The starting design is a 66-residue minibinder modelled against a DUF1822 domain-containing protein from Cyanophyceae.

Target sequence: MSAVTLTDRQIWDELAKLLAPINIDRIATQHLEACNYTIRGYWDSNNKFYEEIALIHPICADLIGRSIGTNLTNNHPNSDWIKLKILLKADLSASKKDLVNDEEDDEIGELTLILDTNLKVIDENWSIDLESPFVIAKIQPN

Starting design: NLTEEEERIVEKAADELLEIIIETGAPHFRFKIGDTEFEFDFDTKNPSKIRRNLLSAFRLFIRLAR

Predicted complex (target, then binder):
Amino acid sequence: MSAVTLTDRQIWDELAKLLAPINIDRIATQHLEACNYTIRGYWDSNNKFYEEIALIHPICADLIGRSIGTNLTNNHPNSDWIKLKILLKADLSASKKDLVNDEEDDEIGELTLILDTNLKVIDENWSIDLESPFVIAKIQPN
Amino acid sequence: NLTEEEERIVEKAADELLEIIIETGAPHFRFKIGDTEFEFDFDTKNPSKIRRNLLSAFRLFIRLAR
Repeated sequence: MSAVTLTDRQIWDELAKLLAPINIDRIATQHLEACNYTIRGYWDSNNKFYEEIALIHPICADLIGRSIGTNLTNNHPNSDWIKLKILLKADLSASKKDLVNDEEDDEIGELTLILDTNLKVIDENWSIDLESPFVIAKIQPN
Repeated sequence: NLTEEEERIVEKAADELLEIIIETGAPHFRFKIGDTEFEFDFDTKNPSKIRRNLLSAFRLFIRLAR
């Protein structure tokens, strides 16, 4: 999108500062505690079903994407939504090993949350690395 | 709620972005302010409605940031 008019650079920088802080550790921890660090019912990318995915805690969260959407096409009030893309990683800071962390991928997966205008989580999507040593997957035959 | 200075920033930014949206005329907008992405789908060219939606989005995200 090309600008037709010059914009006030100071105003954009100031707005960026207002939008920057998000306590993602709190948001992610609250959600993980609400589900007891367990995903019930998970279909992987190969359409294999796992009855239960348990995530080894403690877990830290990195916010890797944040977006707001709005849809004015229907004149629908409160159609705004927030999407947060969260990278989940094992929190090894309190455990024994810095060396393992240096040579090892501590990823667990991604959690995408959709929040409504009351900041309530209304949808979730998990993408879990089933090969992670911090993930315990329980396969159930159908 | 927002302070007087925060309200000034939000309203000024909404006004400037509204000008860009109206001059461009596209119904779909995607832009980035800092690390935050905004996705807007506007089926209307009504400036008042677009402005209100921009303000609502900014205020909602600032509430999250607190």

The binder has two helices and two strands. Its second strand pairs, backbone to backbone, with the target strand running from Arg66 toward Leu72. Its first helix lies against the target helix bearing Ile11, Trp12, Leu15 and Leu18, while its second reaches target Leu19, Ile82 and Leu119.

All structures and effects here come from comparing computed models, and none is measured. Every substitution is in the binder, and each step is judged against the working design, the best so far.

## Step 1: Ser56 and Arg63

Ser56 hydrogen-bonds to target Asp80, and Arg63 to the backbone of target Thr117. Is Ser56 to Gln with Arg63 to Lys expected to be affinity-enhancing or affinity-reducing?

Prediction: Expected to be reducing, so the starting design stays. Gln56 only grazes target Asp80, and Lys63 rests on target Leu119 without bonding to Thr117. Either lost hydrogen bond could account for the drop.

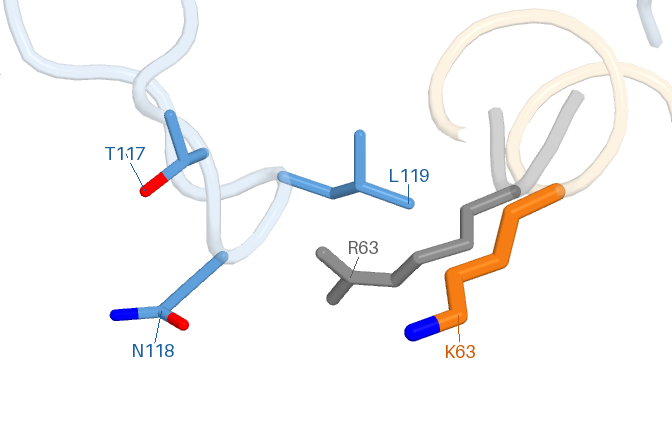
Arg63 to Lys near target Thr117 and Leu119, with the old side chain gray, the new one orange and target residues blue. Here and below, any dashes link polar atoms that lie close in one sampled model; the text counts only contacts that most of the models share.

## Step 2: Lys12 and Phe61

Lys12 touches target Ile11, and Phe61 sits among target Leu19, Ile22, Arg66, Ile68 and Ile82. Evaluate the effect of Lys12 to Ser with Phe61 to Trp on affinity.

Prediction: Modelled affinity decreases sharply, and both are discarded. Ser12 keeps its contact. Trp61 hydrogen-bonds to the backbone of target Leu19 and reaches Leu84, but binder loop residues 43 and 44 lose their packing. The larger ring may push the binder out of position.

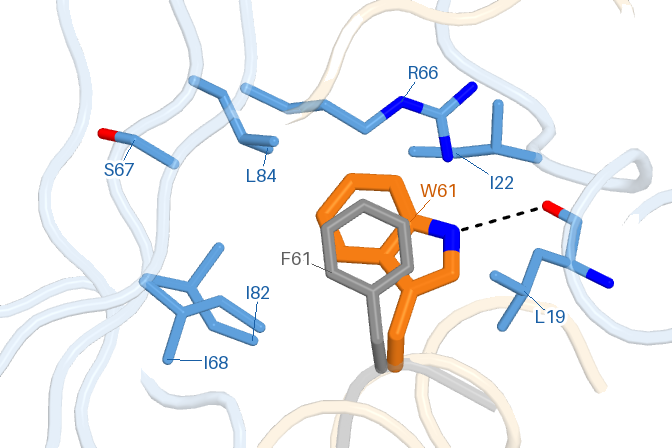
Phe61 to Trp among target Leu19, Ile22, Arg66, Ile68, Ile82 and Leu84.

## Step 3: Ser56 and Ala65

Ser56 bonds to target Asp80, and Ala65 rests on target Pro21. Indicate whether Ser56 to Lys with Ala65 to Val raises, lowers or preserves binding.

Prediction: It lowers computed binding greatly, and neither is kept. The model cannot place the binder reliably, so there are no new contacts to read. Lysine may be too long to replace serine's bond, or branched valine too wide for its site.

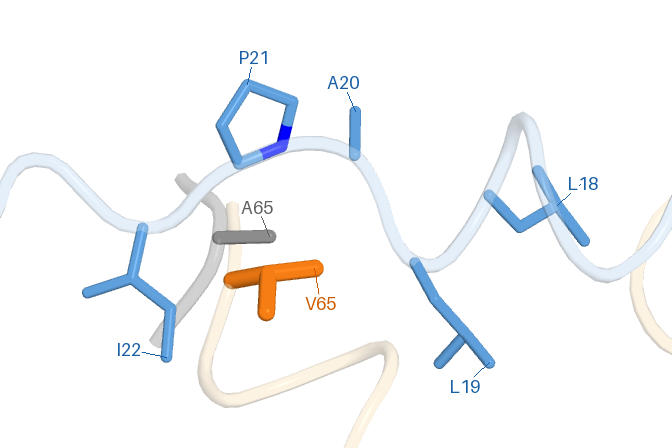
Ala65 to Val beside target Leu19, Pro21 and Ile22.

## Step 4: Glu16, Ile33 and Ile62

Glu16 touches target Trp12, Ile33 meets target Trp12, Leu15, Ala16 and Leu19, and Ile62 covers target Leu18. Should Glu16 to Ala, Ile33 to Leu and Ile62 to Ser together enhance or reduce affinity?

Prediction: Expected to reduce it severely, so all are dropped. No dependable arrangement of the complex emerges. Alanine and serine both offer less surface to the target's hydrophobic helix, a plausible cost, although leucine's different branching could also matter.

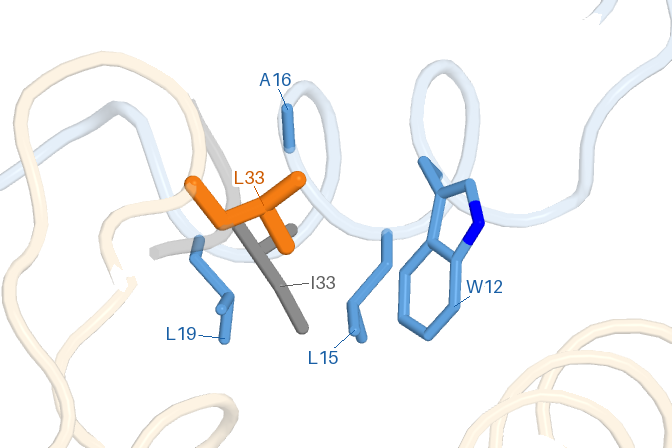
Ile33 to Leu facing target Trp12, Leu15, Ala16 and Leu19.

## Step 5: Ser48 and Lys49

Ser48 makes no lasting target contact, and Lys49 brushes target Leu72 and Asn75. Evaluate the effect of Ser48 to Glu with Lys49 to Ala.

Prediction: Predicted affinity increases, and both enter the working design. Glu48 stays clear of the target, and Ala49 only skims target Leu72, so contacts do not explain the gain. Both residues suit helices and might steady the binder's second helix.

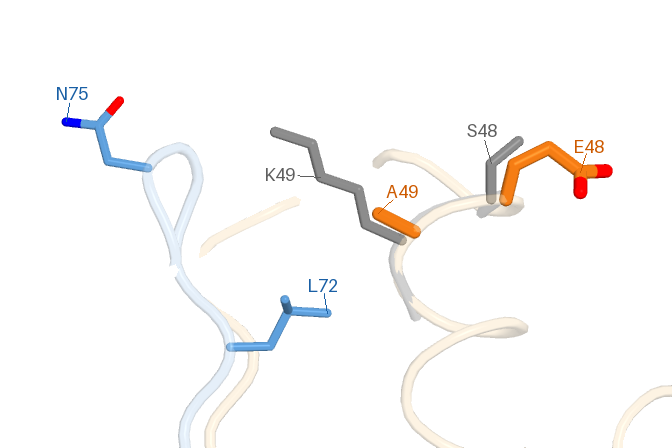
Lys49 to Ala and Ser48 to Glu, with target Leu72 and Asn75.

## Step 6: Lys12 and Ile33

Lys12 lies against target Ile11, and Ile33 against target Trp12, Leu15, Ala16 and Leu19. Does Lys12 to Glu with Ile33 to Val raise, lower or preserve binding?

Prediction: It raises modelled binding, and both are carried forward. Glu12 still touches target Ile11. Val33 trades target Leu19 for Leu6, and binder Glu39 now meets target Trp81. The charge reversal or a small shift in seating could be responsible.

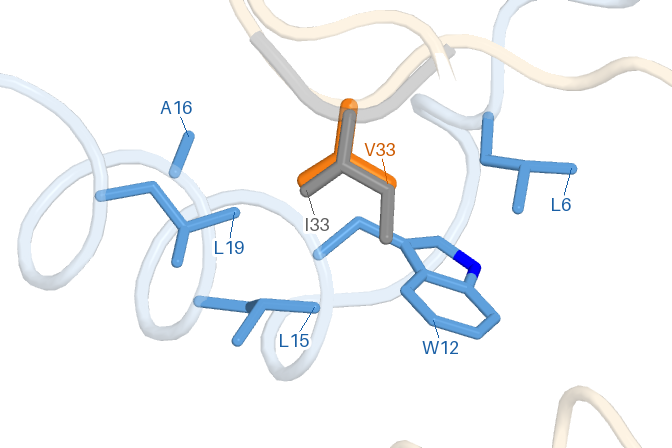
Ile33 to Val with target Leu6, Trp12, Leu15, Ala16 and Leu19.

## Step 7: Ile22, Asp43 and Phe61

Binder Ile22 has no stable target contact. Asp43 touches target Thr73 and makes a backbone bond with target Leu72, while Phe61 occupies the site between target Leu19 and Ile82. Is the combination of Ile22 to Leu, Asp43 to Glu and Phe61 to Ala expected to be affinity-enhancing or affinity-reducing?

Prediction: Expected to be enhancing, and all join the working design. Leu22 stays off the interface, and Glu43 keeps target Thr73 but loses the backbone bond. Ala61 touches only target Leu19, yet binder Ala13 and Leu17 now meet target Trp12. Removing the ring may let the binder settle closer, though its share is not isolated.

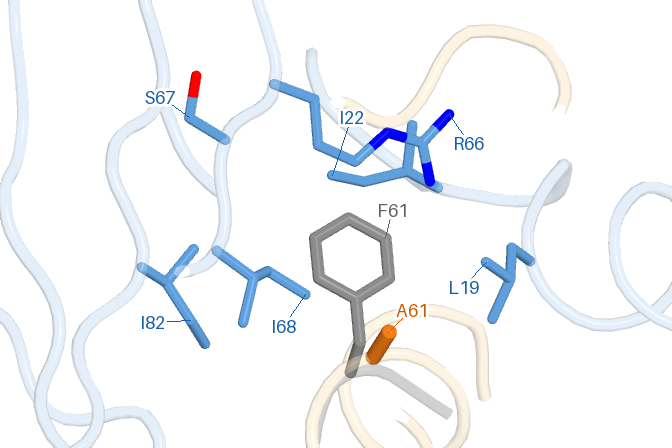
Phe61 to Ala among target Leu19, Ile22, Arg66, Ile68 and Ile82.

## Step 8: Glu39 and Thr44

Glu39 pairs with the backbone of target Ile68 and Thr70 and touches Trp81, while Thr44 meets target Leu72. Evaluate the effect of Glu39 to Met with Thr44 to Ile.

Prediction: No discernible effect on computed affinity, so the working design stands. The same contacts persist. Strand pairing uses backbone atoms, which probably explains the tolerance at position 39.

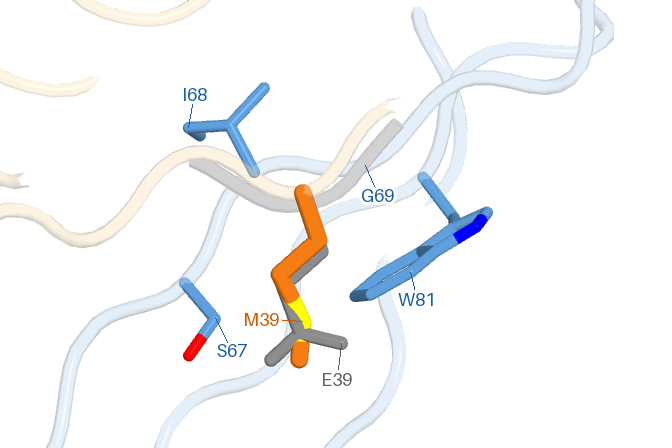
Glu39 to Met beside target Ile68, Gly69 and Trp81.

## Step 9: Leu60 and Ala61

Leu60 lies on target Ile82 and Thr117, and Ala61 on target Leu19. Indicate whether Leu60 to Met with Ala61 to Val raises, lowers or preserves binding.

Prediction: It lowers predicted binding markedly, and neither is retained. Met60 additionally reaches target Asp80, and Val61 target Ile68, but binder Thr36, Phe58 and Leu64 each lose a partner. The added bulk may disturb the surrounding fit, and valine also suits helices less well than alanine.

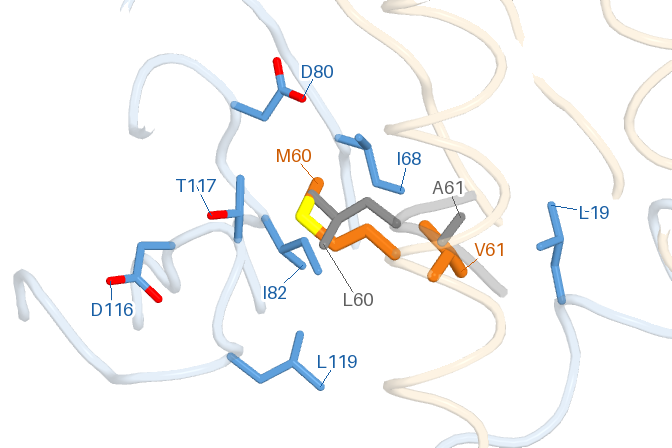
Leu60 to Met and Ala61 to Val near target Leu19, Ile68, Asp80, Ile82 and Thr117.

## Step 10: Glu43 and Asn53

Glu43 touches target Thr73, and Asn53 hydrogen-bonds to target Thr70. Should Glu43 to Gln with Asn53 to Ala enhance or reduce affinity?

Prediction: Expected to do neither, leaving the working design unchanged. Gln43 gains a backbone bond with target Leu72, while Ala53 loses the bond to target Thr70. These changes may cancel, or both may matter little.

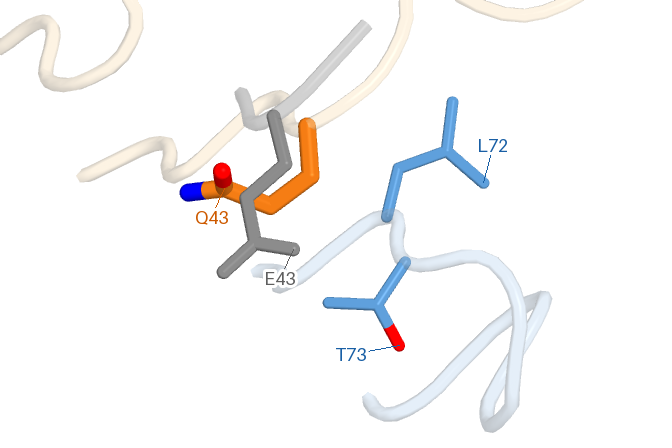
Glu43 to Gln beside target Leu72 and Thr73.

## Step 11: Arg30 and Ile62

Arg30 touches target Ala3 and pairs with the backbone of target Val4, and Ile62 covers target Leu18. Evaluate the effect of Arg30 to Tyr with Ile62 to Lys.

Prediction: Modelled affinity decreases steeply, and both are set aside. Tyr30 adds contacts with target Met1 and Ser2. Lys62 still meets target Leu18, but packing elsewhere on Leu18 and Trp12 is lost. A charge against this hydrophobic patch is the likelier cause, consistent with the loss when polar serine was tried there.

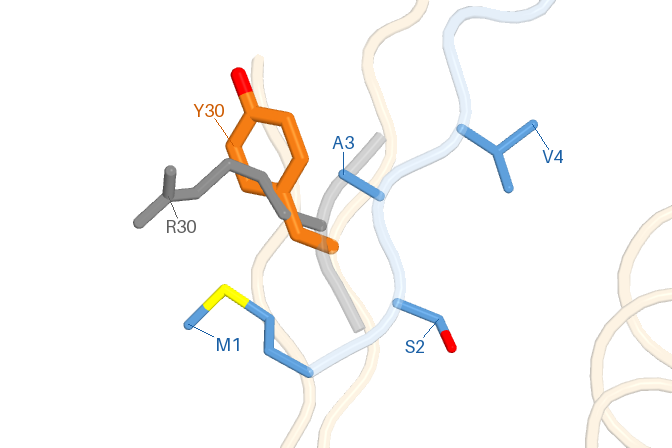
Arg30 to Tyr along target Met1, Ser2, Ala3 and Val4.

## Step 12: Ala57, Ala61 and Leu64

Ala57 skims target Ile68 and Asp80, Ala61 touches target Leu19, and Leu64 nestles among target Ile22, Arg66, Ile82 and Leu119. Do Ala57 to Tyr, Ala61 to Pro and Leu64 to Ser together raise, lower or preserve binding?

Prediction: They lower computed binding drastically and are discarded. The binder's placement becomes uncertain. Each could contribute, since tyrosine adds bulk, proline disrupts helices and serine gives up hydrophobic surface.

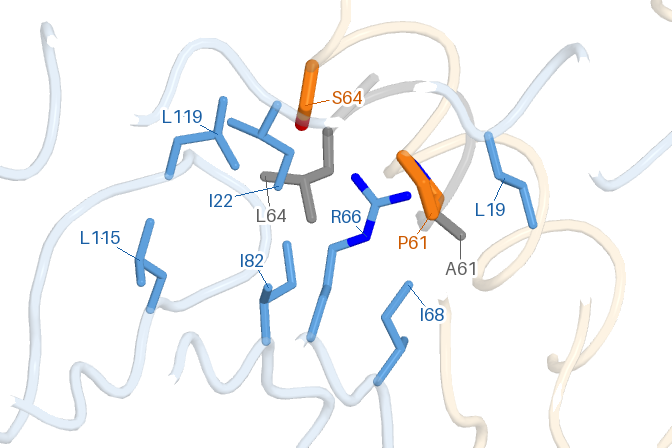
Leu64 to Ser and Ala61 to Pro near target Leu19, Ile22, Arg66, Ile82 and Leu119.

## Step 13: Leu17 and Ala65

Leu17 touches target Trp12, and Ala65 rests on target Leu19 and Pro21. Is Leu17 to Trp with Ala65 to Met expected to be affinity-enhancing or affinity-reducing?

Prediction: Expected to be strongly reducing, so neither is adopted. Trp17 keeps its partner. Met65 leaves target Pro21 for Ile22 and Arg66, and binder Leu64 loses that arginine. Methionine may crowd its neighbor, though the bulky tryptophan could share the blame.

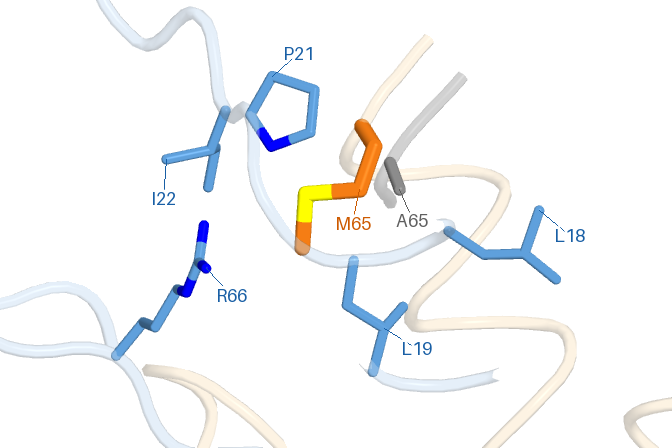
Ala65 to Met among target Leu19, Pro21, Ile22 and Arg66.

## Step 14: Ile9 and Ala65

Ile9 fits among target Ile11, Glu14, Leu15 and Leu18, and Ala65 lies on target Leu19 and Pro21. Evaluate the effect of Ile9 to Phe with Ala65 to Gly.

Prediction: Predicted affinity falls substantially, and both are dropped. Phe9 loses both target leucines, and the salt bridge from binder Arg8 to target Glu14 disappears. Gly65 makes only glancing contact. The ring probably fits poorly between the helices, and glycine may leave a gap.

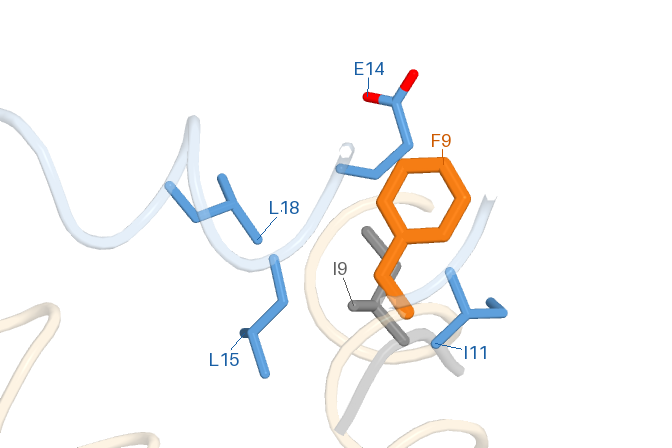
Ile9 to Phe facing target Ile11, Glu14, Leu15 and Leu18.

## Step 15: Glu6 and Ala57

Glu6 touches target Leu18, and Ala57 lies just beside target Ile68 and Asp80. Indicate whether Glu6 to Gln with Ala57 to Glu raises, lowers or preserves binding.

Prediction: It lowers modelled binding greatly, and neither is kept. Gln6 retains its contact. Glu57 presses on target Thr70 and brings negative charge close to Asp80. Repulsion and crowding are plausible, and crowding would also fit the earlier tyrosine.

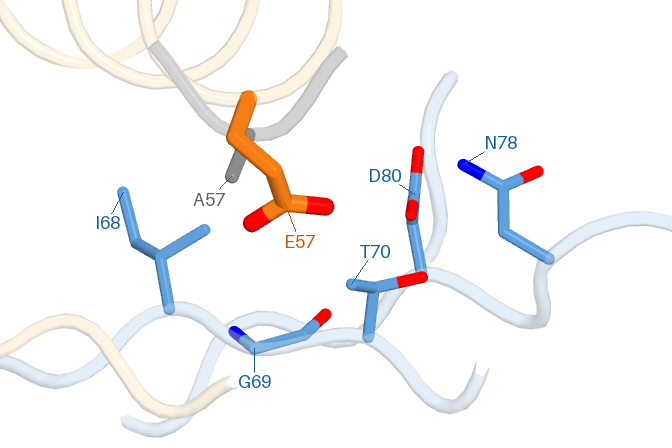
Ala57 to Glu near target Ile68, Thr70 and Asp80.

## Step 16: Leu22, Val33 and Ala49

Leu22 is off the interface, Val33 meets target Trp12, Leu15, Ala16 and Leu19, and Ala49 grazes target Leu72. Should Leu22 to Ile, Val33 to Ile and Ala49 to Lys together enhance or reduce affinity?

Prediction: Expected to do neither, so the working design stands. Ile33 trades target Leu19 for Leu6, and the others make little or no contact. All restore starting residues, which suggests that the earlier gains owe more to Glu12, Glu48 and the changes at 43 or 61, unless effects cancel here.

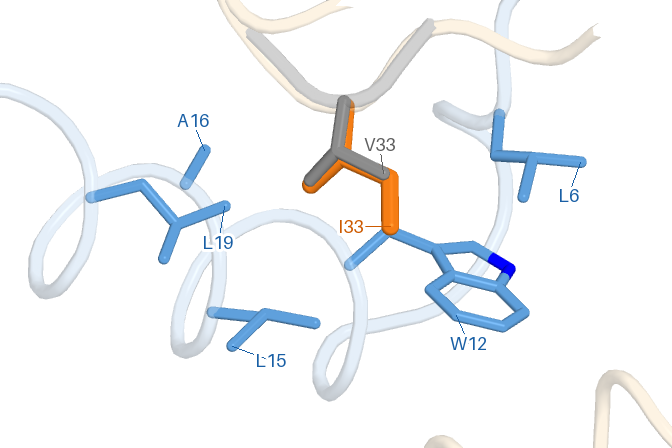
Val33 to Ile with target Leu6, Trp12, Leu15, Ala16 and Leu19.

## Step 17: Glu37 and Glu39

Glu37 makes backbone bonds with target Arg66 and Ile68, and Glu39 with target Ile68 and Thr70. Evaluate the effect of Glu37 to Pro with Glu39 to Val.

Prediction: Computed affinity decreases sharply, and both are discarded. Val39 keeps its bonds, but Pro37 loses the one to target Arg66. Proline has no backbone NH to donate, so it likely frays the strand pairing.

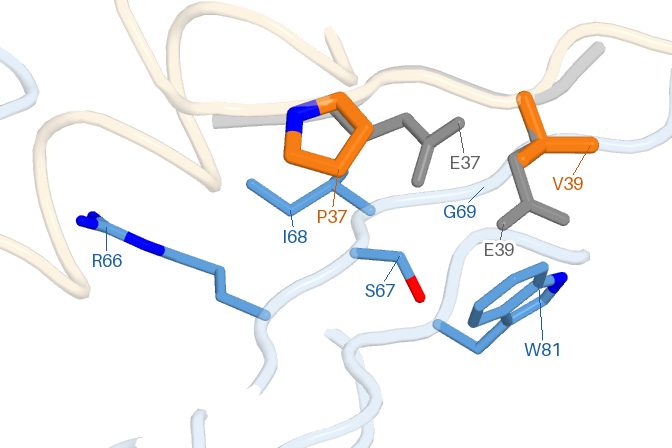
Glu39 to Val and Glu37 to Pro along target Arg66, Ser67, Ile68 and Trp81.

## The final design

The best design comes from step 7 and carries Glu12, Leu22, Val33, Glu43, Glu48, Ala49 and Ala61. Its interface is modelled with confidence, and it is predicted to bind far better than the start.

Final design: NLTEEEERIVEEAADELLEIILETGAPHFRFKVGDTEFEFDFETKNPEAIRRNLLSAFRLAIRLAR

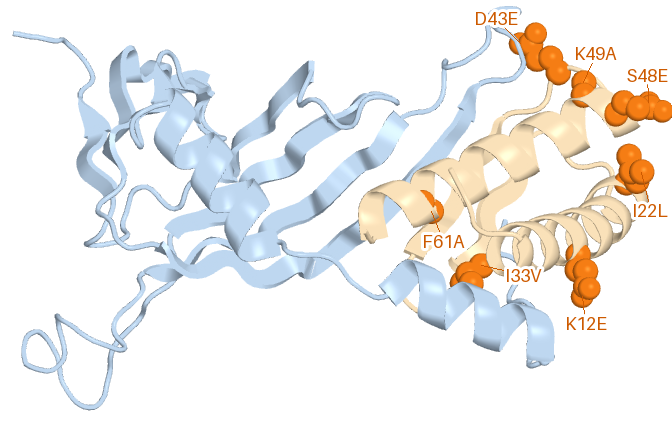
The final complex, with the target pale blue, the binder pale orange and side chains that differ from the start as orange spheres.

## What this target wants

Because substitutions came in groups, preferences at single positions are inferences. The predictions favor unbroken backbone pairing from binder positions 37, 39 and 41 to the target strand, with some side-chain freedom at 39 and no proline at 37. They favor aliphatic residues against the target's hydrophobic helix: Ile9, Val or Ile at 33, and Ile62. Binder Leu60 and Leu64 cover the patch around target Ile82, flanked by hydrogen bonds from Ser56 and Arg63. The best models also have glutamate at binder positions 12 and 48, for reasons the contacts leave open.

Along the binder's second helix, the predictions favor alanine at 57, 61 and 65. They weigh against extra bulk at those positions, proline at 61, glycine at 65, a polar or charged residue at 62, and negative charge beside target Asp80.